Mutating a nanobody against the transcriptional regulator YxaF

The target was the HTH-type transcriptional regulator YxaF from Gammaproteobacteria.

Target sequence: MTIDTRQSLINSAELMLRSRGYAAFSYADLEKIVGIKKASIHHYFPKKEDLGILIVETYIEQTIQDFEKIERDFPNAFGRLCAFASLFRSSMSEGMLPLCGALAAEMAVLPESMQELTRKYFEIQLSWIEKIIHLGVENGELAEGDANQQAFQLLSLMEGSSFVRWAMNKGTELDPKVIGKIVGVLS

Starting nanobody sequence: QVQLVESGGGLVQAGGSLRLSCAASESISSFESMGWFRQAPGPEREFVATIRKILGFTYYRNSVKGRFTISRDNAKNTVYLQMNNMKPEDTAVYYCAASNKVLRDDADYWAYWGQGTQVTVSS

Predicted starting complex, target first:
């Protein structure tokens, strides 16, 4: 399998997972879209779970890289958290839920390995948001508060707003001032 | 030809600890998956732990979660299995494995295997 064919397979499977759910897509569907035989898919991904694992692992890797880029590009906590929120806009422009929101919605029927990765994904995001809040408090930018609860509120808002906007097919975006209120931006 | 050489096996009392090492003849950073399997008397090698190339994600057999830790050192071309709070049922020949596939627990698809190292847990 060539690198381009493998990447096309991963991309197509991710789109199906986000649009149809893990349970509903099959290697037969991938065969039709990518144009390779199911036997070739099974050679590289013996089980659907193996492909599912790689999709979630790759998404986590990208998220960590996005966090590193945000930290390089934005010097202040509020700017970093607004940049975090803007990552959810990219998924909406594709007309699909964010991957880990889609996985969370299907959590009960995911293989245990994918459930563990999904939990790890949310832990990574919550820990990163909490770190940014702590730095903002230390630097005098943010008011002292319960950083754990503030991180939970912010992530929950981003995931929840993605569901609502996607279901309603609306382009309404959250006002950045809401983010500032959650994390205690000082003026 | 990839060669994997396990070491660190031996006799340990129940509740004790042991660390296995697997030295590879080629760079371990090139494999998609590396792992540990074990075989007690019987026909099948049992999955123990897997470490993935991407971010070093780890996966464990449920019976060893919290007791065993797989890790790697790319500079030393070595994969480790730290085994804590060992039980008599952990007695087996332990095998290191590597693959260019995304794999977790299906022994049939792993491409490269070590010769094994005996671990015996006395009660």

All structures and changes in binding were computed predictions, and none was checked by experiment.

Variant 1. The binder bearing Y to L at position 59, in CDR2, was predicted to fall far short of the starting design. Y59 had rested against target I53, S113 and L117 and hydrogen bonded to target E57, whereas the mutant could not be placed reliably. Leucine is hydrophobic but lacks both ring and hydroxyl, so either loss might have mattered. The starting sequence remained the working design.

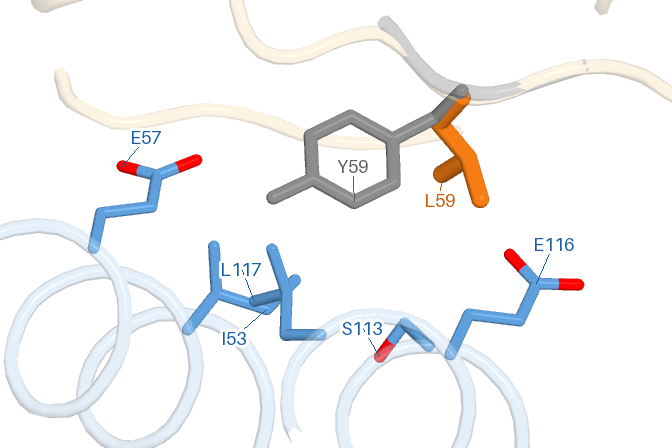
Y to L at position 59, overlaid on the earlier pose, with the old side chain gray, the new one orange and target I53, E57, S113 and L117 blue. Each close-up shows one of several predicted models, with close polar atoms joined by dashes; the text goes by what most predictions agree on, which may be fewer bonds.

Variant 2. Adding two CDR3 mutations, D to Q at position 105 and Y to S at position 109, was expected to weaken binding greatly. Binder D105 had formed a salt bridge with target K47, and binder Y109 had leaned on target P46. No dependable binding mode emerged. A charge and a ring disappeared together, so neither could be blamed alone.

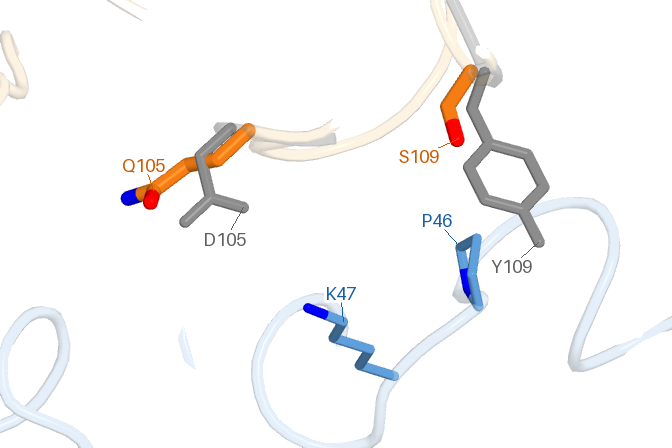
D to Q at position 105 and Y to S at position 109, with target P46 and K47.

Variant 3. Relative to the working design, F to Y at position 57 made the predicted interaction much weaker. This CDR2 phenylalanine had nestled among target E57, I60, L117 and K120. The mutant's placement was uncertain, but the added hydroxyl may have been too bulky or too polar to bury there.

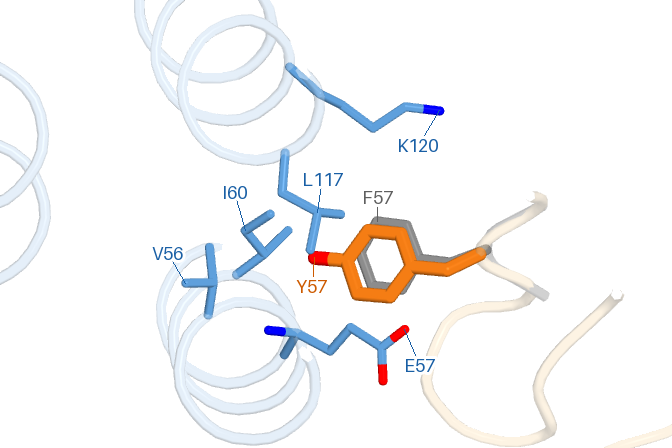
F to Y at position 57, overlaid on the earlier pose, with target E57, I60, L117 and K120.

Variant 4. The binder bearing Y to F at position 59 was predicted to outperform the working design. The ring stayed against target I53, S113 and L117 while giving up the hydrogen bond to E57, suggesting that the ring mattered more. Elsewhere, binder V102 reached target I53, binder R104 gained a salt bridge to target E112, and binder I54 left target T58. The mutation was carried forward.

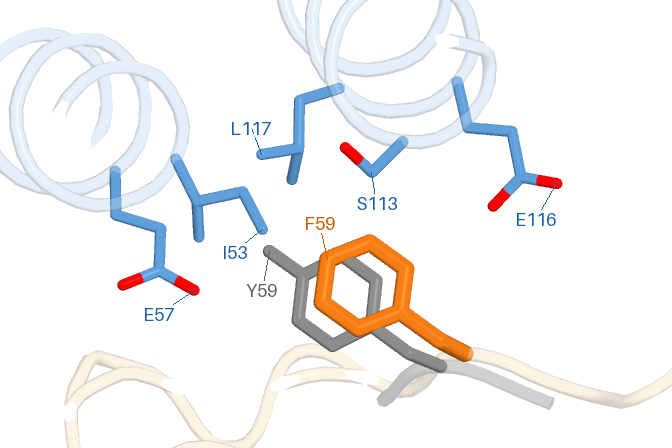
Y to F at position 59, with target I53, E57, S113 and L117.

Variant 5. Introducing R to L at position 104, in CDR3, was expected to make binding far weaker. The arginine had paired with target E112 and touched S113, while the mutant had no convincing fit. Leucine cannot form a salt bridge, which probably made it a poor partner for this acidic region.

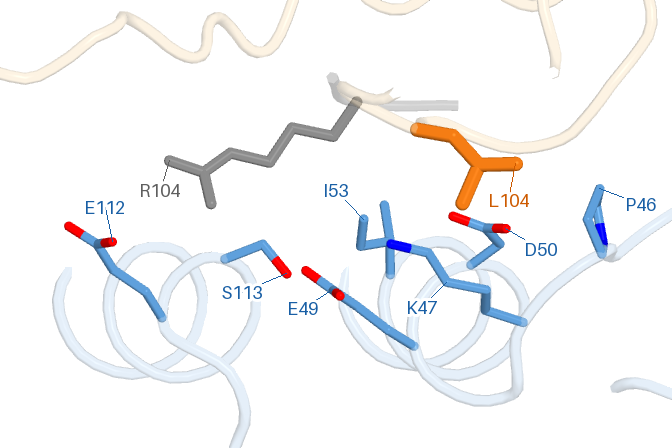
R to L at position 104, overlaid on the earlier pose, with target E49, D50, E112 and S113.

Variant 6. Compared with the working design, V to A at position 102 plus D to Q at position 105 greatly weakened the modelled interaction. In CDR3, V102 had contacted target F45, D50, I53 and L54, while D105 had only grazed target K47. The new contacts could not be established, leaving the smaller side chain, the lost charge or both as possible causes.

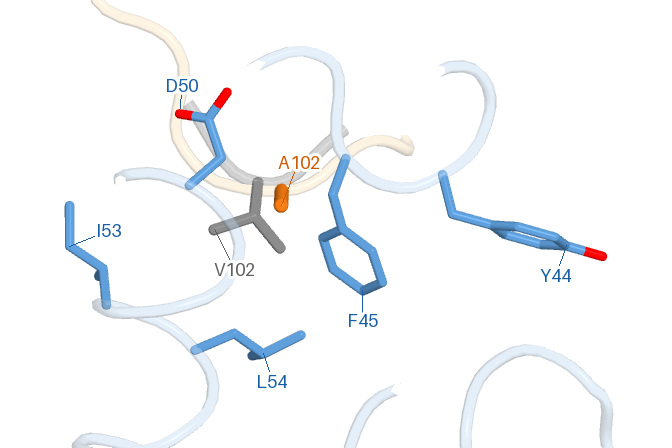
V to A at position 102, with target F45, D50, I53 and L54.

Variant 7. The binder bearing Y to W at position 109 was predicted to underperform the working design by a wide margin. The tyrosine had lain against target P46, but the mutant yielded no trustworthy arrangement. Aromatic rings often stack well on proline, though tryptophan's larger double ring may not have fitted here.

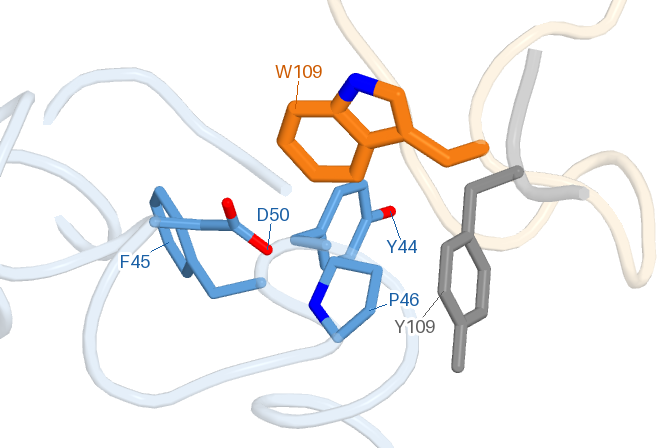
Y to W at position 109, overlaid on the earlier pose, with target Y44, F45, P46 and D50.

Variant 8. Adding T to S at position 58 and F to I at position 59 was expected to loosen binding sharply. Binder T58 had made no lasting target contact, whereas F59 had covered target I53, S113 and L117. The mutant could not be positioned with confidence. Loss of the flat ring was the likelier cause, given the leucine result, but neither mutation was isolated.

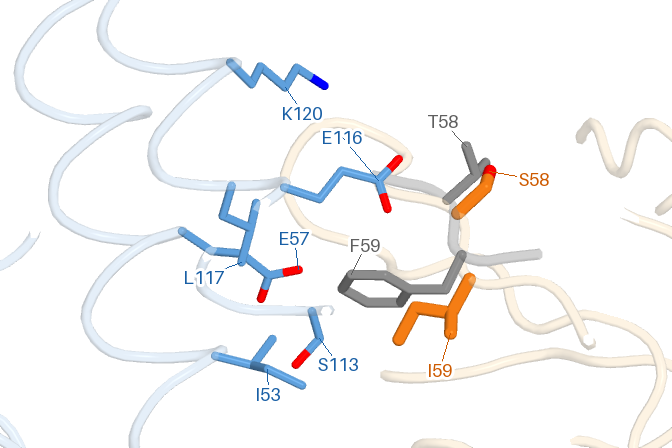
T to S at position 58 and F to I at position 59, with target I53, S113 and L117.

Variant 9. Relative to the working design, R to K at position 104 with Y to S at position 109 strengthened the predicted interaction. Where arginine had engaged target E112 and S113, lysine formed a salt bridge with target E49 and lay against I53, using both its charge and its hydrocarbon stem. Binder S109 still touched target P46, although binder D105 now sat near the similarly charged target E49. This comparison could not divide the credit, and both mutations entered the working design.

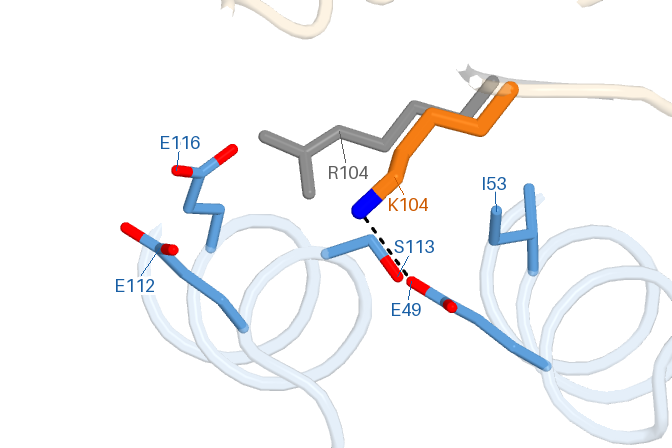
R to K at position 104, with target E49, I53, E112 and S113.

Variant 10. The binder bearing F to Y at position 59 was predicted to perform like the working design. Tyrosine kept the ring contacts and restored the hydrogen bond to target E57. Binder I54 regained target T58 and binder K104 gained a backbone hydrogen bond to target D50, while binder L55 and V102 lost target I64 and D50, respectively. These changes may have balanced out, so phenylalanine's earlier advantage seemed to depend on context. F59 was retained.

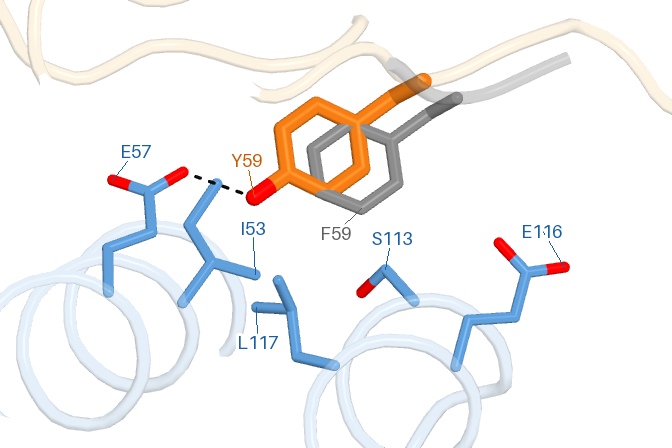
F to Y at position 59, with target I53, E57, S113 and L117.

Variant 11. Introducing F to K at position 59 was expected to make binding much weaker. The ring's contacts with target I53, S113 and L117 gave way to an uncertain binding mode. Despite the target glutamates nearby, a flexible, charged side chain apparently suited this largely nonpolar patch poorly.

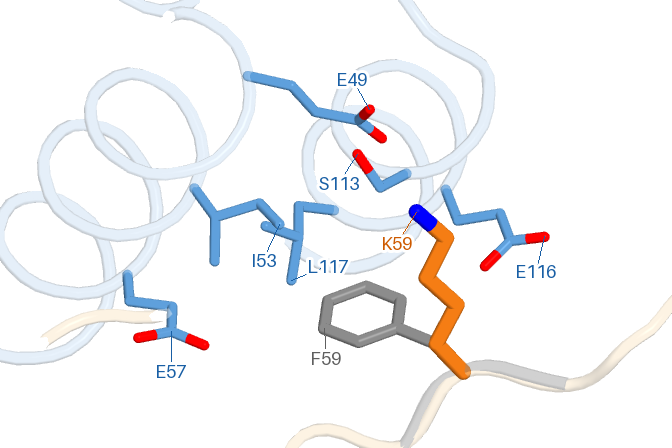
F to K at position 59, overlaid on the earlier pose, with target I53, E57, E116 and L117.

Variant 12. Against the working design, F to Y at position 57 with F to D at position 59 made the computed interaction far weaker. The two phenylalanines had covered target I60 and I53, respectively, and shared L117. No reliable complex resulted. Tyrosine at 57 had already fared badly alone, so any further cost of putting aspartate near target E57 could not be separated.

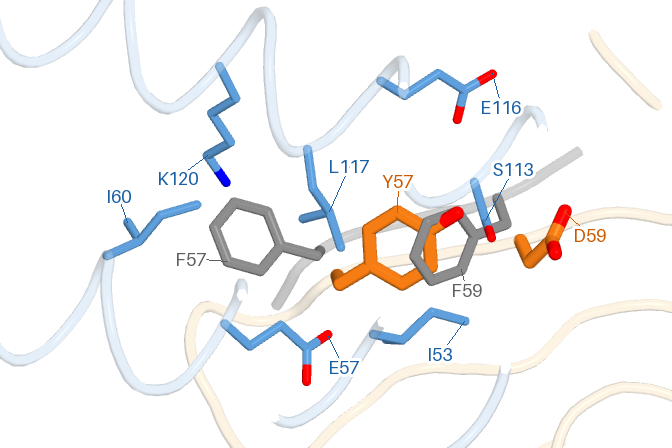
F to Y at position 57 and F to D at position 59, with target I53, E57, I60 and L117.

Variant 13. The binder bearing K to G at position 101 was predicted to do far worse than the working design. This CDR3 lysine had rested on target H43 and hydrogen bonded to its backbone, whereas glycine held no persistent contact. Losing that anchor probably hurt, and glycine may also have made the loop more flexible.

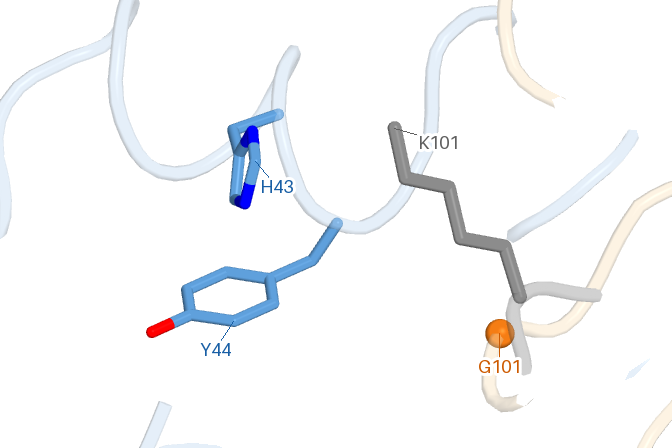
K to G at position 101, with target H43 and Y44.

Variant 14. Adding F to H at position 59 was expected to weaken binding greatly. Histidine hydrogen bonded to target E57 and kept L117 but no longer reached I53 or S113. Elsewhere, binder I54 gained target T58, while binder L55 and S109 lost target I64 and P46, respectively. The new hydrogen bond apparently could not make up for a smaller, more polar ring.

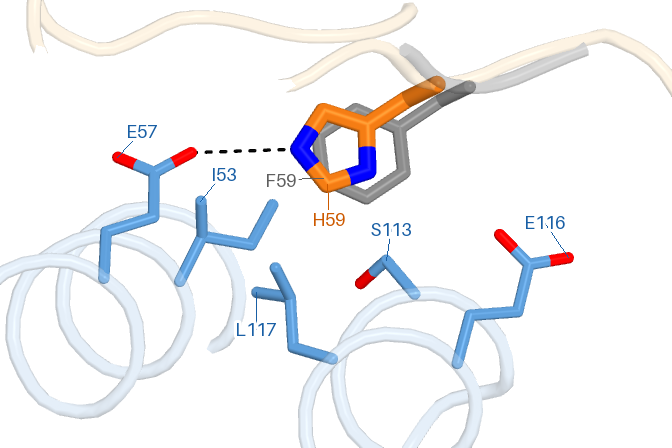
F to H at position 59, with target I53, E57, S113 and L117.

Variant 15. Relative to the working design, S to Y at position 109 left the predicted interaction about the same. Both residues touched target P46, and binder D105 moved away from target E49 without evident benefit. Since this reversal changed so little, the gain in variant 9 probably came from K104. S109 was retained.

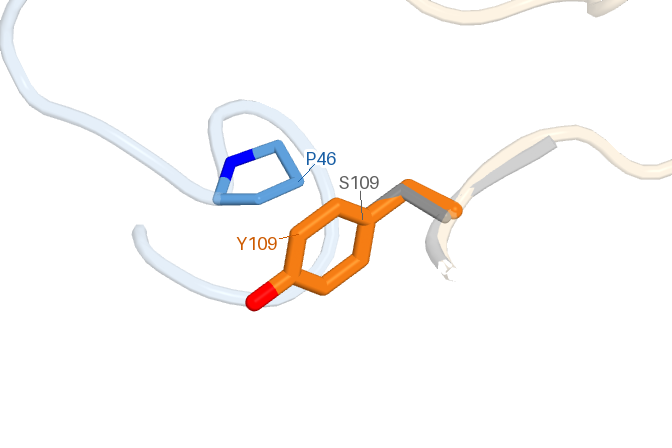
S to Y at position 109, with target P46.

Variant 16. The binder bearing F to R at position 59 was predicted to trail the working design badly. Phenylalanine's fit against target I53, S113 and L117 was replaced by no credible arrangement. Arginine has a flat tip, but its charge and length probably made it as unsuitable as lysine.

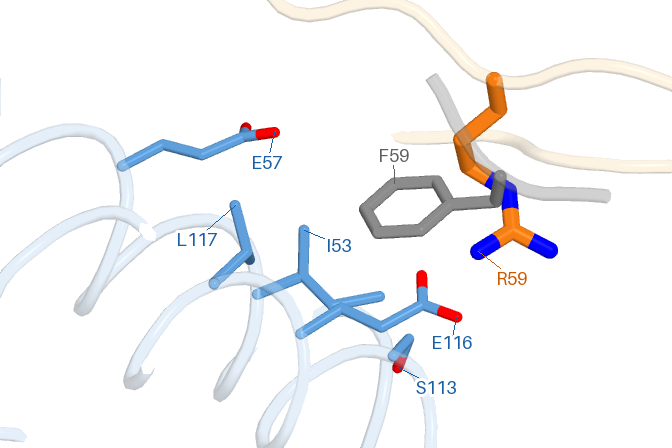
F to R at position 59, overlaid on the earlier pose, with target I53, E57, S113 and L117.

Variant 17. Introducing V to A at position 102 was expected to tighten binding. Valine had touched target F45, D50, I53 and L54, and alanine kept only L54. However, binder K104 gained a backbone hydrogen bond to target D50, and binder D105 no longer sat near target E49. The smaller residue may have let CDR3 settle better, although each of those shifts had appeared before without a gain. The mutation was carried forward. It also cast suspicion on Q105 in variant 6, though the surrounding sequence had since changed.

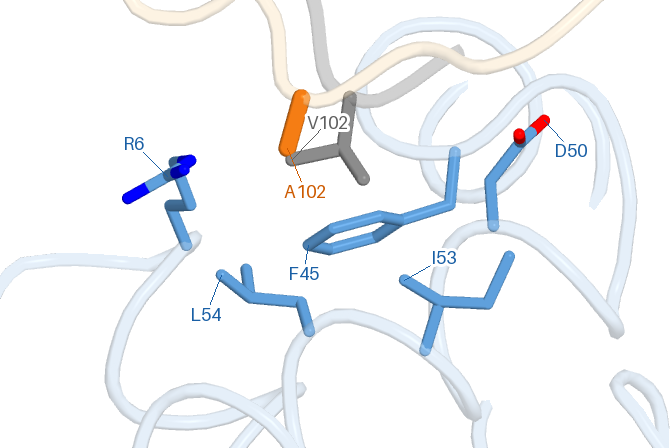
V to A at position 102, with target F45, D50, I53 and L54.

Variant 18. Compared with the working design, A to L at position 102 made the modelled interaction much weaker. Alanine had sat against target L54, whereas the leucine mutant could not be seated reliably. With valine tolerated and alanine preferred, leucine probably exceeded the available space.

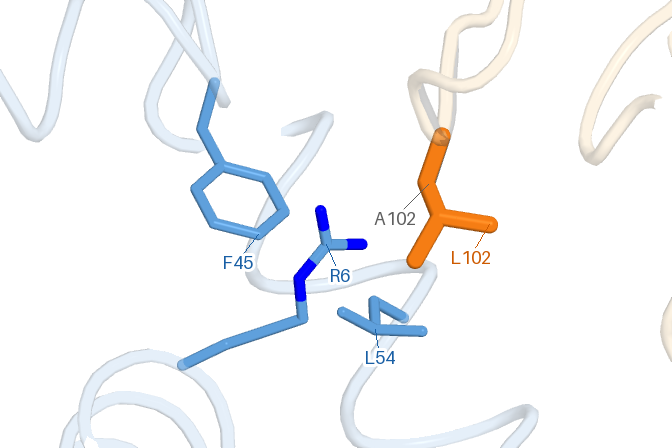
A to L at position 102, with target R6, F45 and L54.

The best design was variant 17, predicted to bind far better than the starting nanobody. It carried Y to F at position 59, V to A at position 102, R to K at position 104 and Y to S at position 109.

Final sequence: QVQLVESGGGLVQAGGSLRLSCAASESISSFESMGWFRQAPGPEREFVATIRKILGFTFYRNSVKGRFTISRDNAKNTVYLQMNNMKPEDTAVYYCAASNKALKDDADSWAYWGQGTQVTVSS

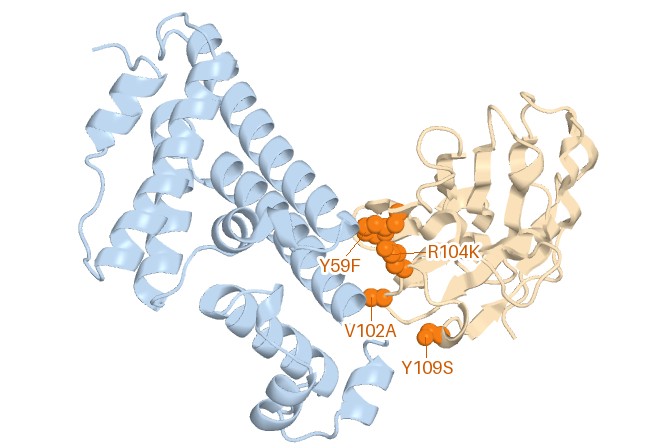
The final complex, with the target pale blue, the binder pale orange and side chains that differ from the start as orange spheres.

Overall, the predictions favored a hydrophobic CDR2 face, with binder F57 and F59 covering target I53, I60 and L117, and binder L55 reaching target I64. Position 57 preferred phenylalanine to tyrosine, while position 59 accepted either. In CDR3, they favored a small residue at 102, lysine at 101 to hold the backbone of target H43, and a positive charge at 104, probably best as lysine beside target E49. Serine and tyrosine served about equally at 109.

Modelled salt bridges surrounded this core, joining binder R52 to target E57, binder K65 to target E112 and E116, and binder D105 to target K47. R52 and K65 were never varied, and D105 seemed worth keeping, although it was never mutated alone. The predictions argued against aliphatic, charged or histidine side chains at 59, glycine at 101, leucine at 102 or 104, and tryptophan at 109.